# A nanobody against CutA, swap by swap

The target was CutA, a divalent-cation tolerance protein from Pseudomonadota, and the binder was a 112-residue nanobody. The structures and binding effects described here, however plausible, were predicted and never measured. Numbering is sequential along each chain, without an antibody scheme.

Target sequence: MAVIAVLTNLPDSETAFNLAREVVHLRLAACANVLAPATSFYRWEGREEQATEVPVLIKSTPECYVRLESAIRKLHPYSLPEIIAWPLEGSPAYLRWVEQECQPEGAAVPKP

Starting design: EVQLVESGGGLVQAGGSLRLSCVASGITFGSNMQAWYRQPPGNERDWVATILQSGPFYADSVKGRFTVSRDNAKNTLYLQMNSLEPEDTATYYCWDSSASIWGQGTLVTVSS

Folding the sequences together gives this model.
Amino acid sequence: MAVIAVLTNLPDSETAFNLAREVVHLRLAACANVLAPATSFYRWEGREEQATEVPVLIKSTPECYVRLESAIRKLHPYSLPEIIAWPLEGSPAYLRWVEQECQPEGAAVPKP
Amino acid sequence: EVQLVESGGGLVQAGGSLRLSCVASGITFGSNMQAWYRQPPGNERDWVATILQSGPFYADSVKGRFTVSRDNAKNTLYLQMNSLEPEDTATYYCWDSSASIWGQGTLVTVSS
């Protein structure tokens, strides 16, 4: 099985802490790191913009992804939140720990 | 309107093969993440595969037997299912990350 990183940027520390706590509590992530604030530069609706954001780096699995994205969307204050993911390589013991801690069956999957 | 429509399900004997399709309208698959899930009769929805741009990831129970692929010209996601077993009997659903949406599902029945 594989481990993925998921990155999202929150507008402030309070929302970042709440999101990080919840995804670990729901067992949709083994770990969520709330990082130091970042300055984001981007284009939005034809304008160049800048904002201070708080990154949250989440360690999870491909199995969790659908439920994890759903949880992030519910907790994220933005209408178009940044949610990006990539596969991780790393120490086998750590990756196994991530897989063991992620137990998505307890979190709801939206019905079709 | 964004819609996903699964097709290709049916009745097949154990050891047989099926190819499922998921056709999208209102969105373009090529840059999004997708997943296949299945719901066996009377059970919760089980993860089958998650498709990242870096490649697909599969549940242990289907590795080596199932293959996902994407045809961007047809805006279609495929699930090739080989060496089917009675335990593969389920309604199969596709999911796309753009609006966290599901298709209606397609029923696969594998007889012994």

The nanobody sat against a helical stretch of CutA and the neighbouring strands. In CDR1, M33 rested on target Y65. In CDR2, T50 hydrogen-bonded to the backbone of target P62, while F57 lay against target A2, P62 and P87. In CDR3, W95 covered target Y65, V66 and E69, the S97 backbone hydrogen-bonded to target R73, and S100 bonded to both E69 and R73. Framework residues Y37, R45, W47 and W102 extended the interface along the helix and onto the target's C-terminal tail.

## Step 1: L52R+F57I+S100N

L52R+F57I+S100N greatly underperformed the starting design in silico, and no reliable pose emerged. Binder L52 had grazed target I4 and P87, a nonpolar patch offering little to a charged arginine. The other swaps removed a ring and altered a hydrogen-bonding side chain, so the cause remained open.

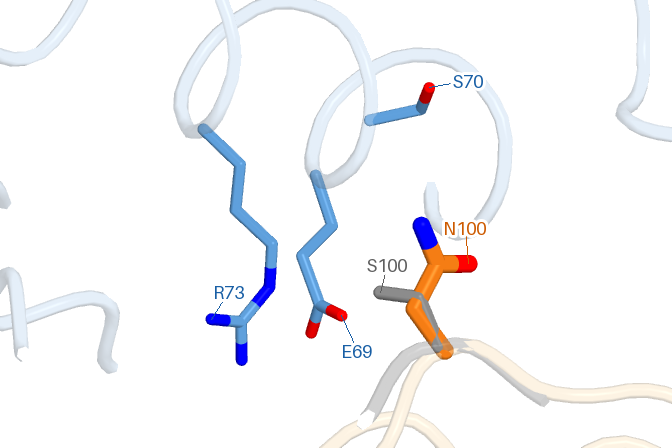
S100N overlaid on the earlier pose near target E69, S70 and R73, with the old side chain gray, the new one orange and target residues blue. The close-ups each come from a single predicted structure, whose polar contacts are dashed; a bond that most other predictions lack is treated as absent in the text.

## Step 2: M33V+L52I+A99E

With M33V+L52I+A99E, the modelled interaction got stronger. Binder V33 kept methionine's contact with target Y65, and I52 settled against target I4 and P87, which leucine had only brushed. Binder Q53 also gained P87, while R45 lost target P112. E99 scarcely reached target R73, so closer nonpolar packing seems likelier than charge pairing as the reason. This became the best design so far.

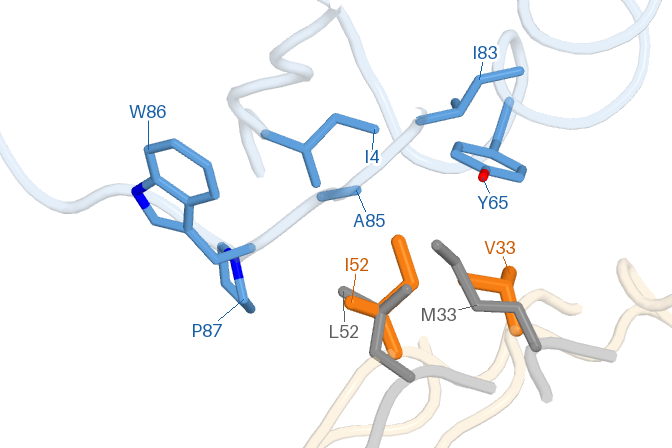
L52I and M33V beside target I4, Y65 and P87.

## Step 3: I52L+F57W+W95Y

I52L+F57W+W95Y made the modelled interaction much weaker than that of the best design so far. The binder could not be placed reliably. Tyrosine offered less surface than W95 had spread over target Y65, V66 and E69, and tryptophan may have crowded target P62 and P87.

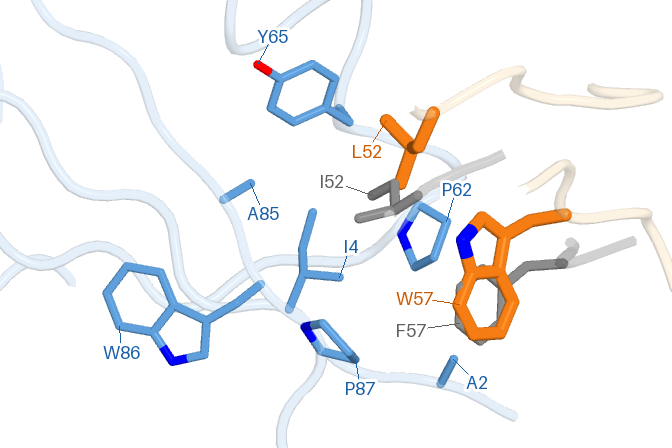
F57W and I52L near target A2, I4, P62 and P87.

## Step 4: T50S+I52T+S100I

T50S+I52T+S100I underperformed by a wide margin in silico, leaving the pose uncertain. Isoleucine could not reproduce the side-chain hydrogen bonding of binder S100 at target E69 and R73. The other swaps reduced the nonpolar surface facing target P62 and I4.

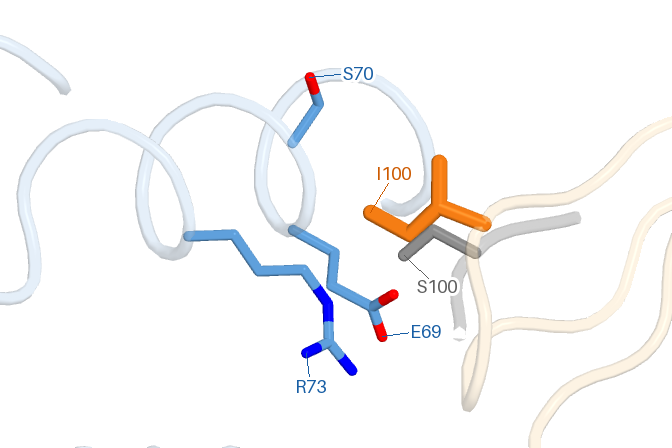
S100I overlaid on the earlier pose, with target E69, S70 and R73.

## Step 5: F57L+S97V+S100K

The modelled interaction weakened sharply with F57L+S97V+S100K. No dependable arrangement was found. Lysine at binder position 100 might pair with target E69 but would also approach the positive R73, and leucine lacked the flat face that F57 had presented to target P62 and P87.

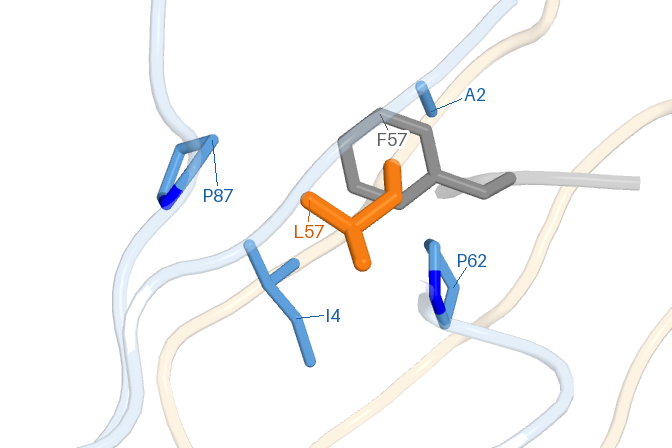
F57L among target A2, I4, P62 and P87.

## Step 6: V33R+T50H+S97N

V33R+T50H+S97N heavily underperformed in silico and gave no trustworthy pose. Compact binder side chains at target Y65 and P62 gave way to larger polar ones. Histidine plausibly could not reach the P62 backbone with threonine's geometry.

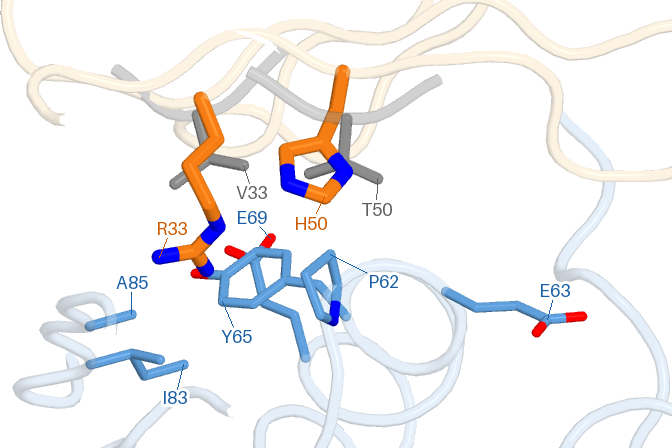
V33R and T50H overlaid on the earlier pose, near target P62, E63 and Y65.

## Step 7: V33I+T50W+W95N

After V33I+T50W+W95N, the modelled interaction was far weaker. The binder's position was unresolved. V33I was conservative, but T50W put a bulky ring where a hydroxyl had met target P62, and W95N stripped the aromatic cover from target Y65 and V66.

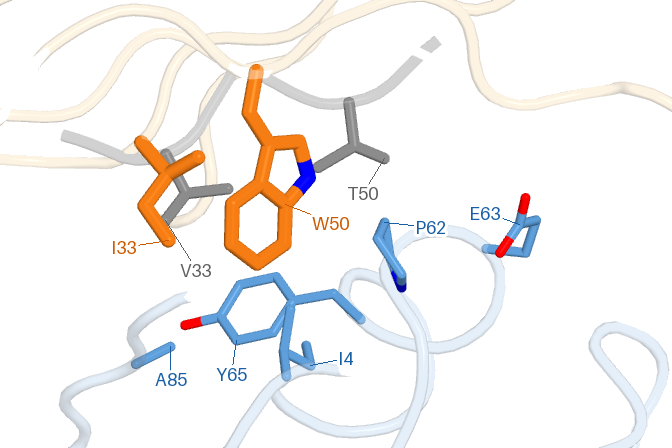
T50W and V33I beside target P62, E63 and Y65.

## Step 8: I52Y+F57Y+S97K

I52Y+F57Y+S97K markedly underperformed in silico, without a credible pose. Tyrosine may have been too large for the space binder I52 filled at target I4 and P87, and lysine brought positive charge toward target R73. F57Y added only a hydroxyl, and its effect could not be separated.

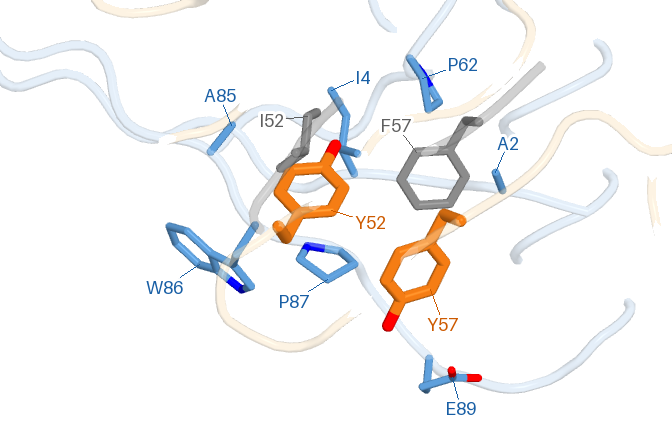
I52Y and F57Y near target A2, I4, P62 and P87.

## Step 9: F57P+S97A+S100T

F57P+S97A+S100T left the modelled interaction much weaker, and the placement doubtful. In principle, alanine could keep the backbone bond to target R73, and threonine retained a hydroxyl. Proline was the harsher change, removing the aromatic ring from target A2, P62 and P87 and constraining the binder's backbone.

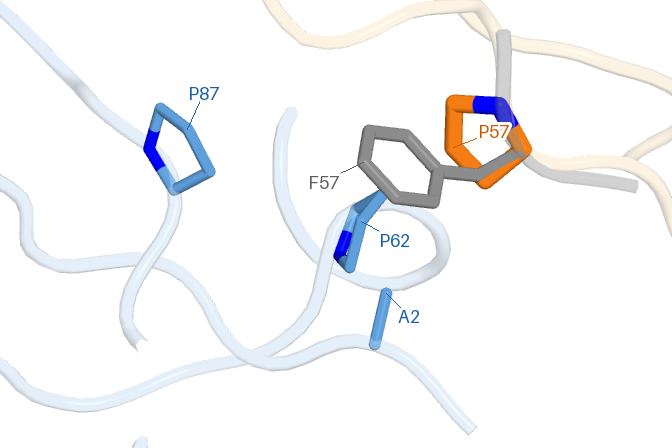
F57P facing target A2, P62 and P87.

## Step 10: S31N+G55E+F57Y

S31N+G55E+F57Y outperformed the best design so far in silico and replaced it. Binder positions 31 and 55 made no lasting contact before or after. Y57 kept target A2 and P62 but released P87, as did binder I52. Binder Q53 gained target W86 and R45 regained P112, while Y37 lost its bond to R67. This mixed exchange did not clearly explain the gain, but it showed that tyrosine could be accommodated at 57.

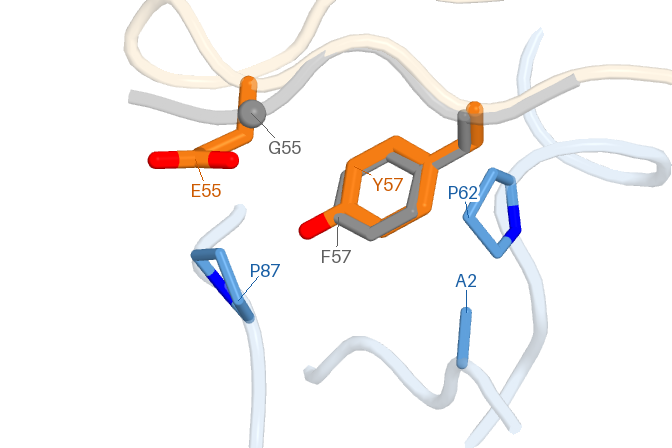
F57Y and G55E, with target A2, P62 and P87.

## Step 11: V33F+I52L+S100R

With V33F+I52L+S100R, the modelled interaction got far weaker. Binder F33 still met target Y65, and L52 spread from target I4 to A85, W86 and P87. R100 formed a salt bridge with target E69, but sat near the like charge of R73 and lost serine's bond to it. Binder T50 and S97 lost their hydrogen bonds, and Q53 left W86. The added contacts apparently did not repay these losses.

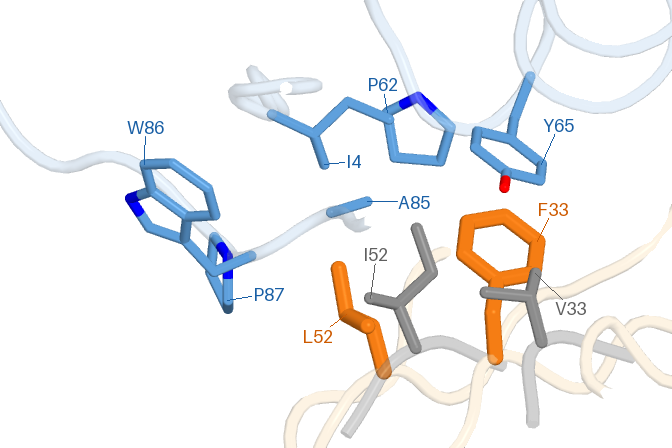
I52L and V33F against target I4, Y65, A85, W86 and P87.

## Step 12: A35T+I52T+Y57N

A35T+I52T+Y57N underperformed severely in silico, and no convincing complex formed. Binder I52 and Y57 had covered target I4, A2 and P62, a nonpolar surface that smaller polar residues probably suited poorly. A35 had only skimmed target V66.

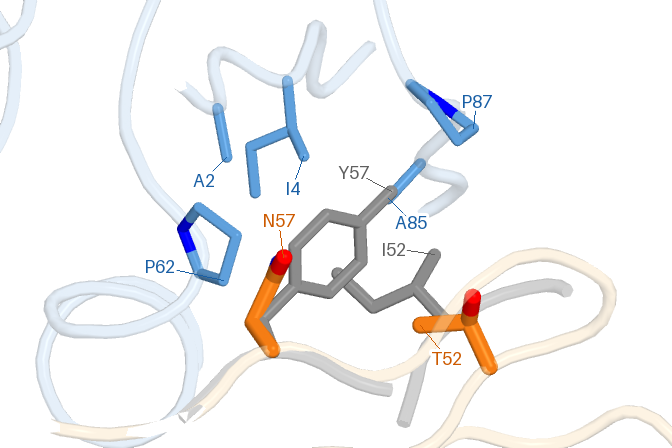
I52T and Y57N overlaid on the earlier pose, near target A2, I4 and P62.

## Step 13: A35L+Y57M+S100L

The modelled interaction became much weaker with A35L+Y57M+S100L. The pose was unreliable, although all the new residues were hydrophobic. Leucine could not replace binder S100's hydroxyl at target E69 and R73, and flexible methionine may have fitted target P62 less well than a ring.

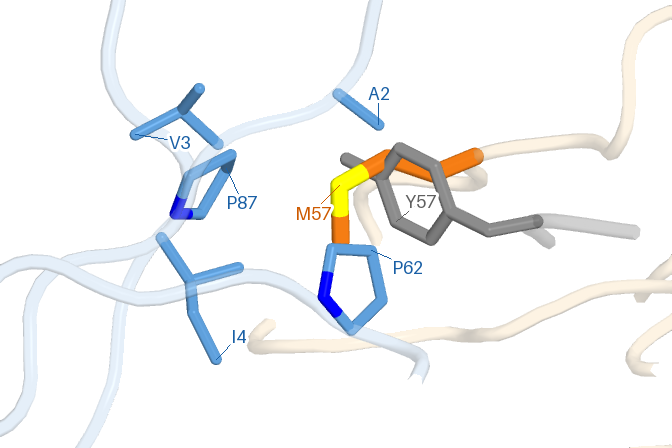
Y57M near target A2, I4, P62 and P87.

## Step 14: V33F+Y57V+S98T

In silico, V33F+Y57V+S98T greatly underperformed. Binder F33 reached beyond target Y65 to I4 and A85, V57 kept A2 and P62, and T98 lost serine's faint touch on R73. Binder I52 shifted from target I4 to P87, Q53 left W86, and T50 lost its bond to P62. That bond vanished in both F33 variants, suggesting that the large ring displaced CDR2, though neither variant isolated it.

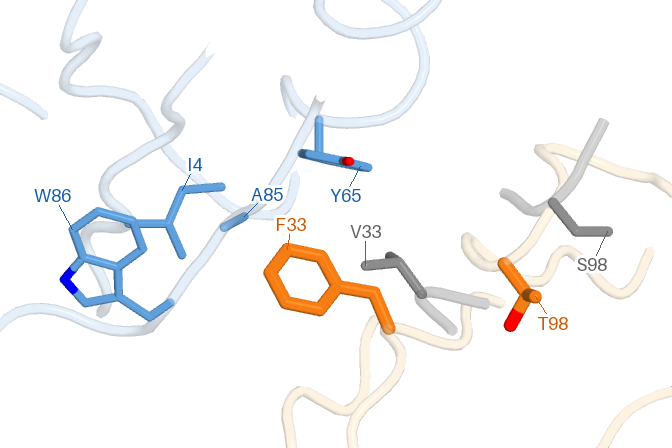
V33F and S98T, with target I4, Y65, A85 and W86.

## Step 15: T28S+Q53A+P56T

T28S+Q53A+P56T strengthened the modelled interaction and became the best design so far. Binder A53 kept target P87 but gave up glutamine's contact with W86, while positions 28 and 56 stayed clear of the target. The contacts did not explain the improvement; a change in loop shape is one possibility.

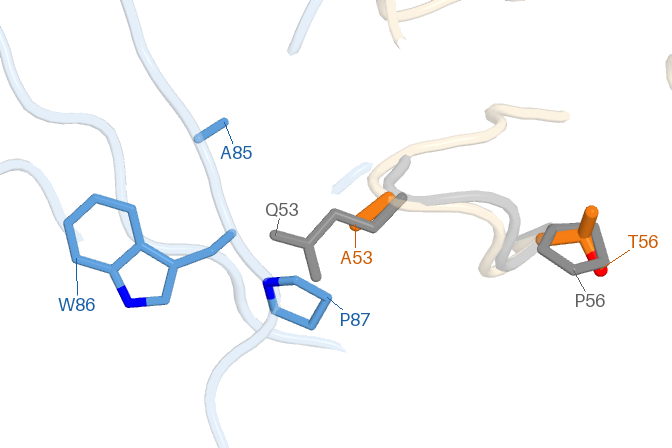
Q53A and P56T, with target A85, W86 and P87.

## Step 16: T50H+Y57T+S97D

T50H+Y57T+S97D underperformed badly in silico, yielding no secure pose. Aspartate might seem a partner for target R73, but binder S97 had bonded through its backbone, and the acidic target E69 lay nearby. Both the hydroxyl and the ring facing target P62 were also replaced.

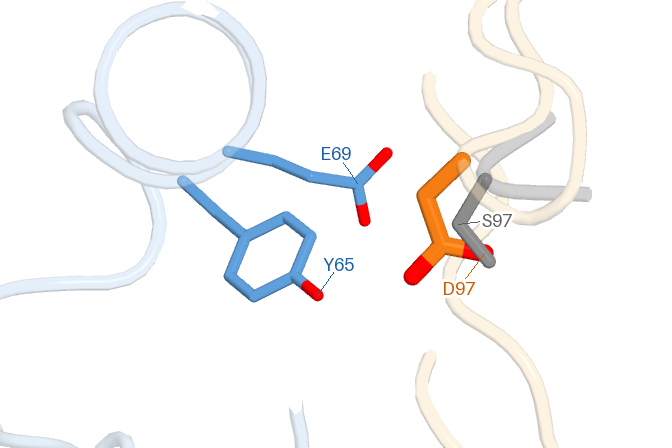
S97D overlaid on the earlier pose, beside target Y65 and E69.

## Step 17: A35G+A53L+Y57D

A35G+A53L+Y57D weakened the modelled interaction greatly. The binder had no well-defined placement. Aspartate put a charge where Y57 had covered nonpolar target A2 and P62, a likely penalty. Leucine added bulk near target P87, and glycine removed the methyl near V66.

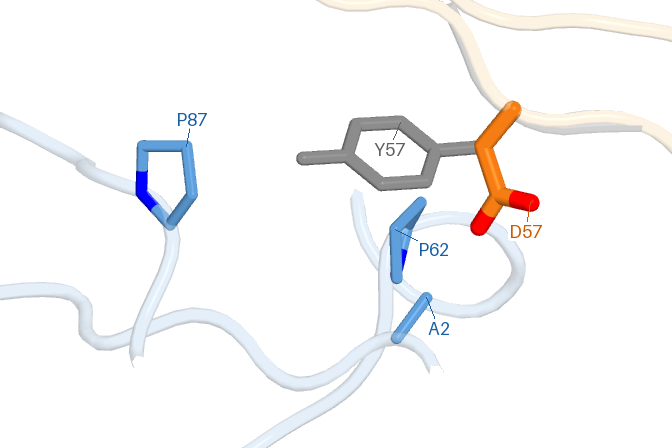
Y57D facing target A2, P62 and P87.

## The resulting design

The overall best came from step 15 and carried the swaps of steps 2, 10 and 15. It far outperformed the start in silico, although its predicted interface was only moderately confident.

Final design: EVQLVESGGGLVQAGGSLRLSCVASGISFGNNVQAWYRQPPGNERDWVATIIASETYYADSVKGRFTVSRDNAKNTLYLQMNSLEPEDTATYYCWDSSESIWGQGTLVTVSS

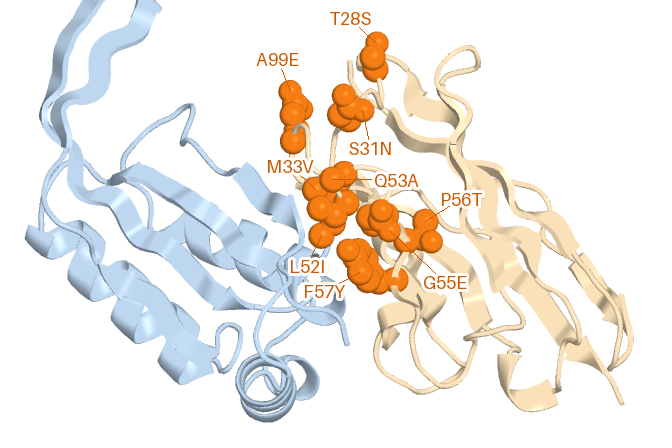
The final complex, with the target pale blue, the binder pale orange and side chains that differ from the start as orange spheres.

## What CutA wants from a binder

The predictions favored closely fitted nonpolar side chains on the patch formed by target A2, I4, P62, Y65 and P87: a compact valine at binder position 33, isoleucine at 52, alanine at 53, and tyrosine or phenylalanine at 57. They also favored keeping binder W95 over target Y65, V66 and E69, with small polar residues on either side: T50 at the P62 backbone, and S97 and S100 at the charged E69 and R73.

Binder Y37, R45, W47 and W102 carried the rest of the interface, along the helix and tail, but were never varied.

The predictions disfavored designs with extra bulk at binder positions 33 or 50, charged or polar residues at 52, no ring at 57, or replacements for the serines at 97 and 100. Because swaps always came in groups, each preference is an inference. Extra contacts, even a salt bridge, brought no predicted gain in designs that lost the T50 hydrogen bond.